# Nanobody variants against a translation initiation inhibitor

The target is a translation initiation inhibitor from Gammaproteobacteria.

Target sequence: MLRHYNEPTLGIPSFPGSHLVMDDHYIYLSGLTAADLPDGAALLGDIRAETHQIMEYLSRLLAHAECTLDDSVRVDVHLTDLALQADFDAVYARWFSAPFYPTRTCTVSPQLAGGASVEVTLMARRPQQR

Starting nanobody, numbered sequentially along the chain: QVQLVESGGGLVQAGGSLRLSCAASGFTVSTYTMAWYRQAPGKQRELVAAINKNGDLSYADFVKGRFTISRGNAKNTVYLQMNSLSVEDTAVYYCATTISGVDLGGEEYWGQGTQVTVSS

Folding the sequences together gives this model.
Amino acid sequence: MLRHYNEPTLGIPSFPGSHLVMDDHYIYLSGLTAADLPDGAALLGDIRAETHQIMEYLSRLLAHAECTLDDSVRVDVHLTDLALQADFDAVYARWFSAPFYPTRTCTVSPQLAGGASVEVTLMARRPQQR
Amino acid sequence: QVQLVESGGGLVQAGGSLRLSCAASGFTVSTYTMAWYRQAPGKQRELVAAINKNGDLSYADFVKGRFTISRGNAKNTVYLQMNSLSVEDTAVYYCATTISGVDLGGEEYWGQGTQVTVSS
């Protein structure tokens, strides 16, 4: 059964999307930038701070579905500049249990909403029948 | 409080075997990723082997089938069986885990290390 959820502590989405959608097997999270988050505007331009706050909110959203970031199966990353990737990865990697990372694509997007440096989209598998 | 205590290191001749143990307290080894790392003098710490909560295994290329990571859940202990040792395996071996849910991502926990010395 398909369920839609918007987390009150994140505020109302600034775009026509839901924070979280889930079916019987998977959880689908909208791409997030720091501009989408409470008080995130102060972080824009600081790739490490943007990354930390995004990952914390993705973890919080997954927790409402009784999942953790170790349940992630797919991550899509959009950076405004590949020169940012090393600093992004230094923060991003700490949210997972090495070496067991989700699958990932990281590409350059010339511009992201709100002037953000990074956007992260994530899909996780629900811990059913385990 | 989380603690990891390695044991089983020592001096061994090339071609020999050792079994390292990592006794864990403050958490259950079967519910988190457990890993062995090593650091030789003047080198960076490098992953040797890991096992996750689902039993997936990962080994560094230099292991070449010689080492096996496993868990003893009844003793809350993680093992590294090391066979066919060579001088290049001489290092301090560390047990580590990441327990998620804090401000800078998961908390990394490390043991004190156990010295493995392989003589030719």

All structures and binding outcomes here are computed predictions, and none comes from an experiment.

## CDR loops at the target's R94–F100 stretch

The first candidate combines N52W, L104D and G106Y, and its predicted grip on the target is far looser than before. In the starting binder, N52 rests on target F100, L104 grazes target H52, R94 and W95, and G106 shares a backbone hydrogen bond with target R94. The variant cannot be placed reliably, so no single replacement takes the blame. The starting design remains the baseline, the best design so far, on which the next candidate is built.

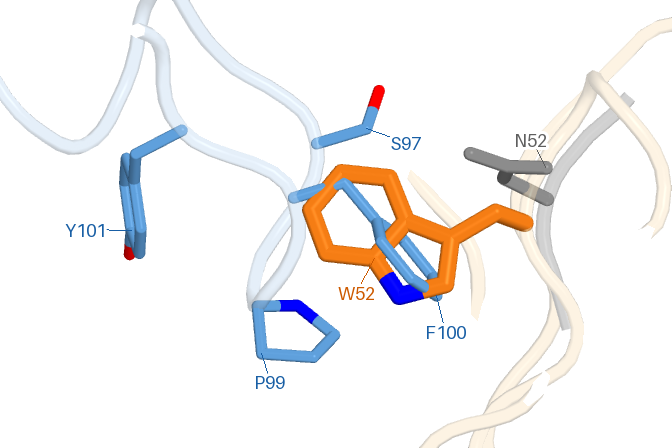
N52W laid onto the baseline's pose, with the old side chain gray, the new one orange and target S97, P99, F100 and Y101 blue. Dashes in these pictures mark polar contacts in a single prediction; the text follows the consensus of the predictions, so the two can differ.

For G105P, in CDR3, the computed verdict is beneficial. Glycine only brushes target R94 and W95, whereas proline packs against both and against target H52. Its ring plausibly adds nonpolar surface and stiffens the loop. Nearby, binder V102 gains a backbone hydrogen bond to target S59, and binder D103 pairs with target R60 while approaching the like-charged E56. G105P enters the baseline.

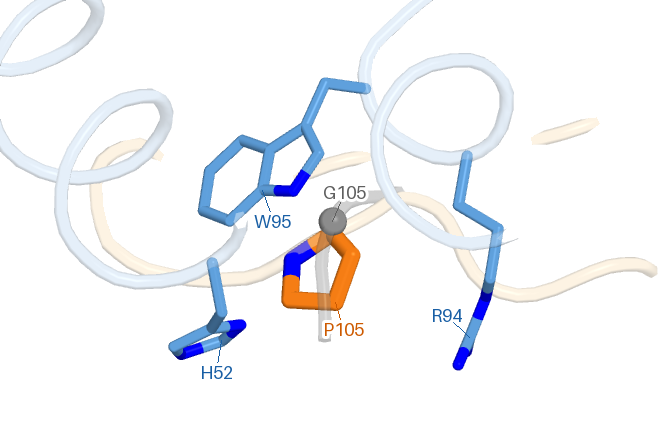
G105P beside target H52, R94 and W95.

Introducing D56H, S58R and G106L greatly lowers the binder's predicted affinity. In the baseline, D56 and S58 of CDR2 lie against target F100, and G106 bonds to the backbone of target R94. Larger side chains may crowd these sites, but without a dependable pose that is conjecture. The baseline stands.

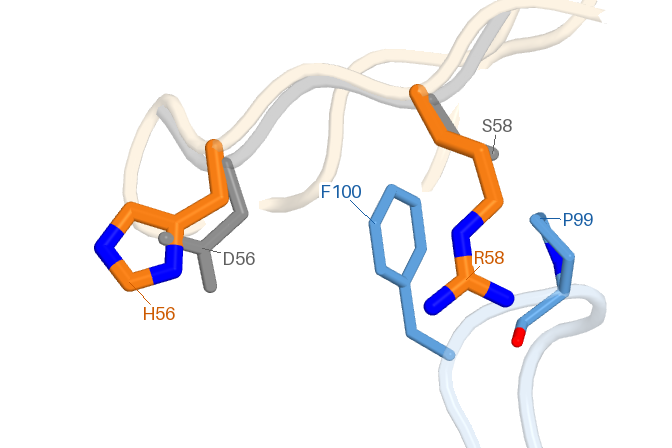
S58R and D56H laid onto the baseline's pose, near target P99 and F100.

The T33N variant's modelled grip is looser than before. In CDR1, T33 sits against target S97 and F100, and with asparagine no convincing pose emerges. Threonine's methyl group may suit the aromatic ring better than a polar amide does. T33 stays.

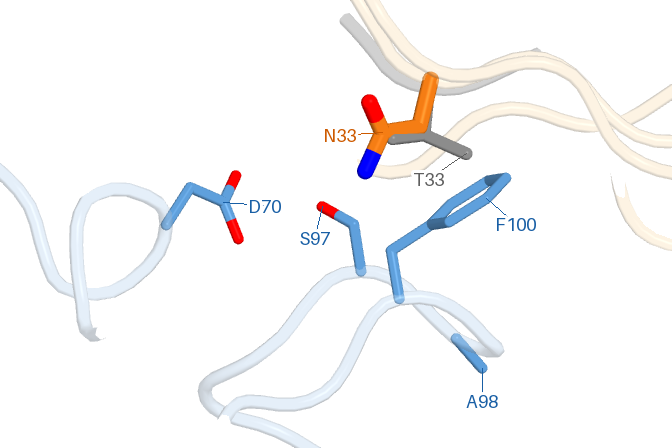
T33N with target D70, S97, A98 and F100.

## CDR3 along the target's E56–A63 helix

For D103G, the predicted verdict is strongly beneficial. The binder's aspartate forms a salt bridge with target R60, but also presses against the negatively charged target E56. Glycine gives up both contacts and takes over from binder V102 in making a backbone hydrogen bond to target S59. Relief from repulsion and crowding appears to outweigh the lost salt bridge. D103G joins the baseline.

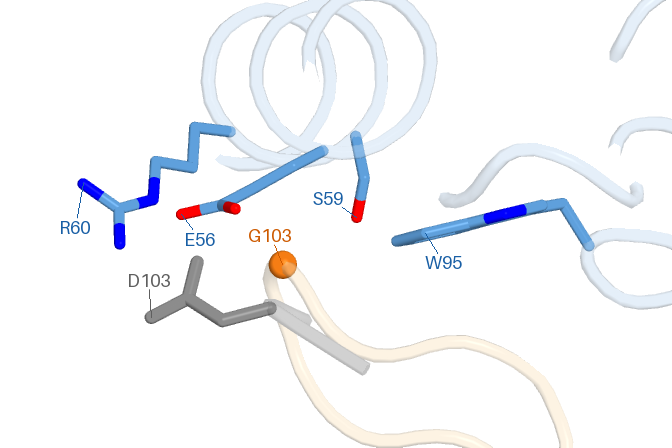
D103G with target E56, S59, R60 and W95.

Introducing S58E, G101N and G103V sharply lowers the expected affinity. Binder E58 touches target P99 as well as F100, and binder N101 makes only glancing contacts. Binder V103 leans on target E56, and the bond to target S59 shifts back to binder V102. That shift is a possible cause, although the three replacements cannot be separated here. None is kept.

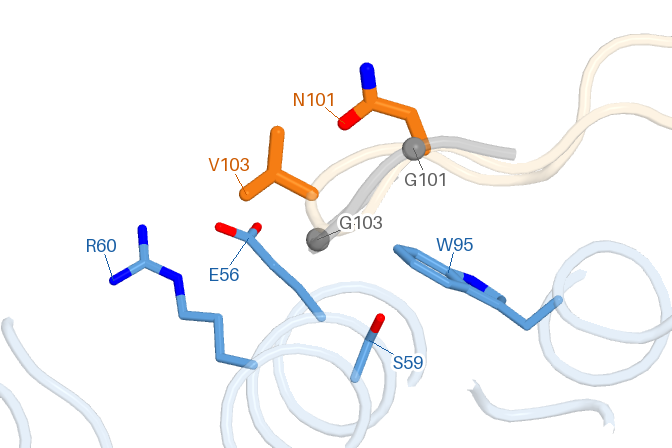
G103V and G101N near target E56, S59, R60 and W95.

With G103L alone, the computed grip is far looser than the baseline's. Leucine packs against target E56 and R60, but its position loses the bond to target S59, and binder V102 loses its packing against target R60 and A63. Since uncharged leucine also fares worse than glycine, charge is unlikely to be the whole story: a side chain here probably keeps the loop from settling against the helix. G103 stays.

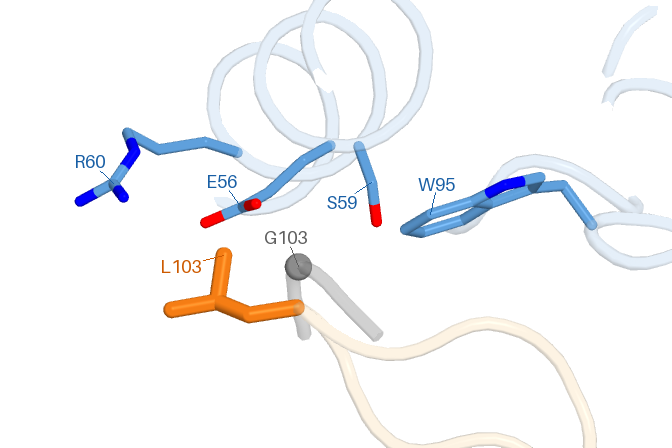
G103L with target E56, S59, R60 and W95.

## Around target T68–D71 and W95–S97

For N54Y, in CDR2, the modelled verdict is inconsequential. Asparagine has no lasting contact, while tyrosine reaches target D71 with a hydrogen bond. Such a bond may do little more than replace one to water. The baseline is unchanged.

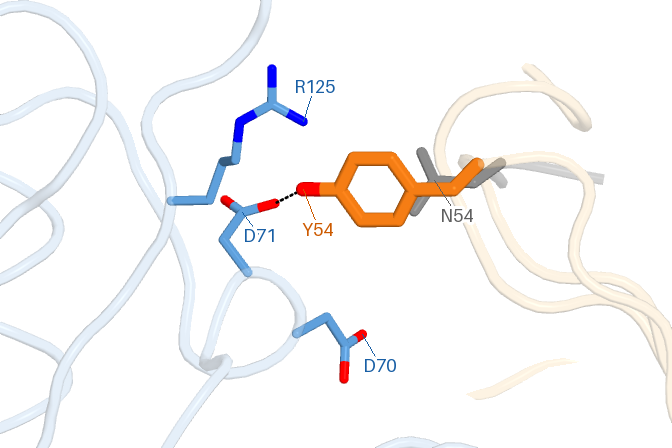
N54Y near target D70, D71 and R125.

Introducing G106N keeps the predicted affinity about where it is. Asparagine preserves the backbone bond to target R94, packs against target W95 and hydrogen-bonds to the backbone of target F96. Binder T98 also gains a bond to target S97. These added contacts do not explain the flat result, and the baseline keeps G106.

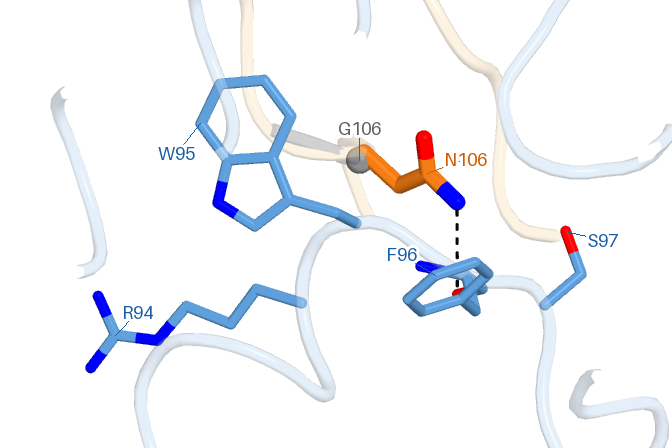
G106N with target R94, W95, F96 and S97.

The S100P variant's expected grip is about as tight as before. This CDR3 serine has no stable partner, whereas proline rests on target T68. Binder T98 now touches target S97, and the backbone of binder G101 bonds to target S59. Again, more contacts bring no clear gain, and the baseline holds.

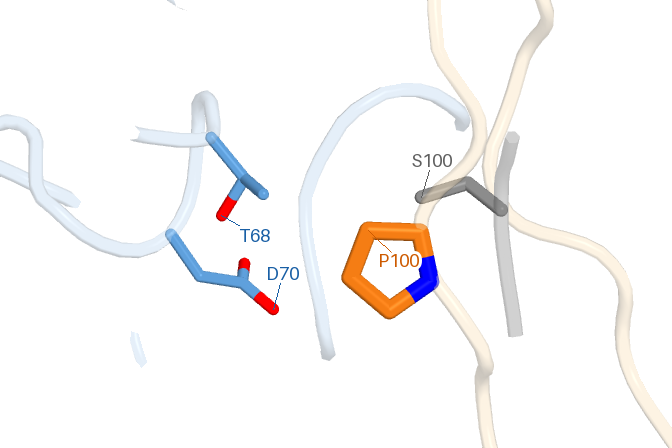
S100P beside target T68 and D70.

For K53R, the computed verdict is inconsequential. Lysine and arginine each form a salt bridge from CDR2 to target D71, which suggests that the positive charge matters more than the group carrying it. K53 remains.

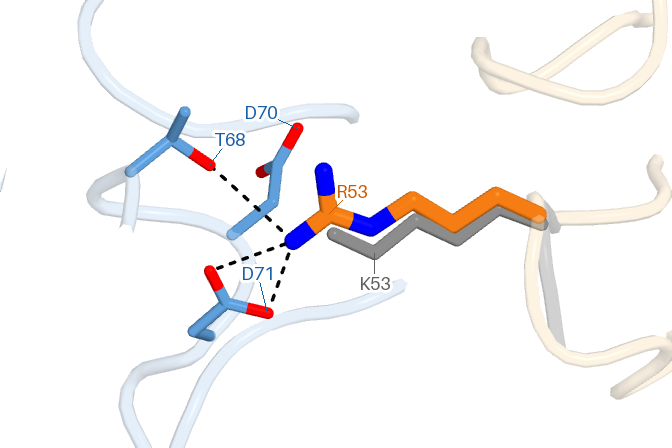
K53R with target T68, D70 and D71.

Introducing S100P, G101R and G106N together raises the predicted affinity. Binder P100 meets target T68, while R101, like the glycine it replaces, only skims target S59. Binder N106 contacts target R94, W95 and F96 as it does alone, and now joins binder T98 in hydrogen-bonding to target S97.

S100P and G106N are each neutral alone, and G101R has no separate test. The gain could therefore come from the arginine or from cooperation within the loop, with proline perhaps positioning the polar groups. All three enter the baseline.

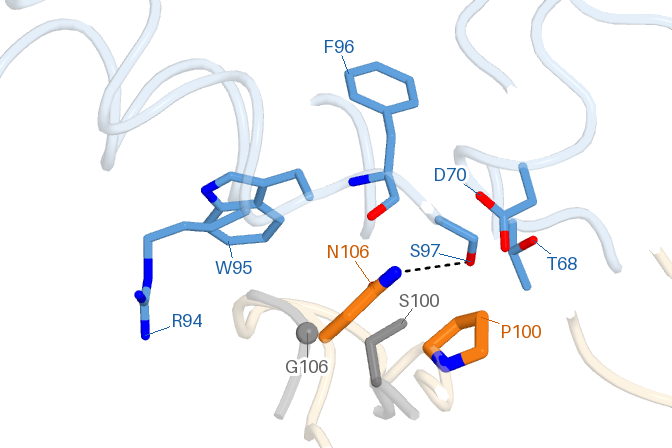
G106N and S100P with target T68, D70 and R94 through S97.

The T33I, P105D and N106V variant's modelled grip is far looser than before. Binder I33 keeps threonine's partners, but D105 loses proline's contact with target H52. Binder V106 retains the backbone bond to target R94 and lies against W95 and F96, yet its side chain cannot make asparagine's hydrogen bonds. Losing those bonds and proline's rigidity may both contribute. The baseline stands.

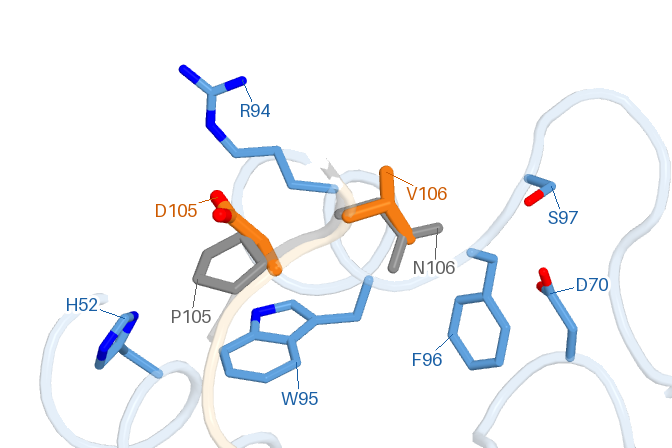
N106V and P105D with target H52, D70 and R94 through S97.

## CDR2 and CDR3 near target D70 and F100

For I51Y, K53H and P100L together, the predicted verdict is detrimental. Binder position 51 hardly reaches target F100 with either side chain. Binder H53 trades the salt bridge to target D71 for contact with D70, and binder L100 touches target D70 as well as T68. Binder T98 and N106 both lose their hydrogen bonds to target S97, though T98 rests against it. The extra packing seems a poor exchange for these polar contacts, and none of the replacements is kept.

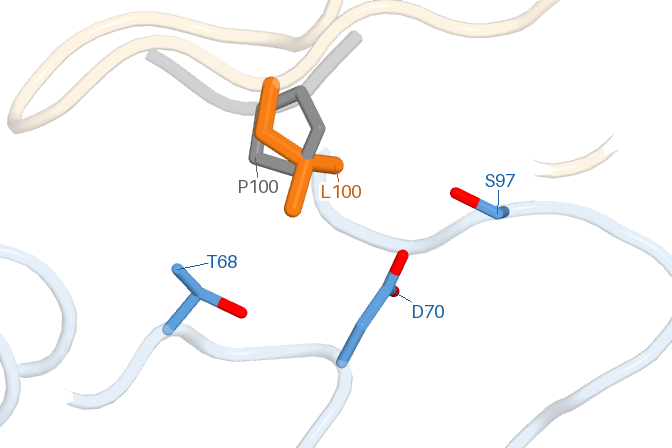
P100L near target T68, D70 and S97.

Introducing I51L leaves the computed affinity essentially unchanged. Isoleucine and leucine are similar in size and polarity, and each only grazes target F100, so the interface probably feels little difference. I51 stays.

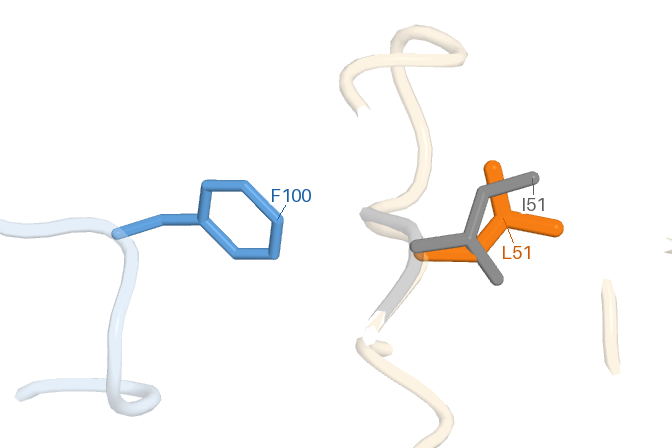
I51L beside target F100.

## The interface as a whole

The best design in the series carries S100P, G101R, D103G, G105P and G106N, all in CDR3. It is predicted to bind far better than the start, and its interface is modelled with confidence.

Its sequence: QVQLVESGGGLVQAGGSLRLSCAASGFTVSTYTMAWYRQAPGKQRELVAAINKNGDLSYADFVKGRFTISRGNAKNTVYLQMNSLSVEDTAVYYCATTIPRVGLPNEEYWGQGTQVTVSS

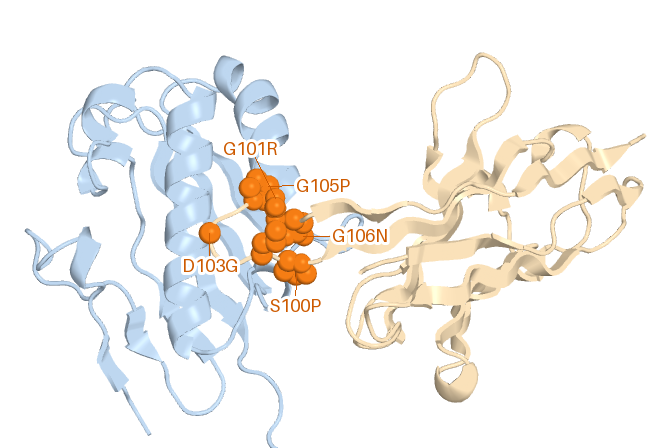
The whole complex, with the target pale blue, the binder pale orange and side chains that differ from the start as orange spheres.

Around target P99 and F100, the predictions favor keeping binder T33, L47, A50, N52, D56 and S58. Asparagine at 33 is disfavored, as are the tested combinations that enlarge 52, 56 or 58. Opposite target D71, they favor a positive side chain at binder 53, either lysine or arginine.

In CDR3, they favor glycine at 103, whose backbone reaches target S59 while binder V102 packs against the same helix, and proline at 105 against target H52, R94 and W95. Binder P100, R101 and N106 are favored as a set, with T98 and N106 bonding to target S97. They weigh against an acidic or bulky residue at binder 103, and against combinations that trade the hydrogen bonds to target S97 for nonpolar contact.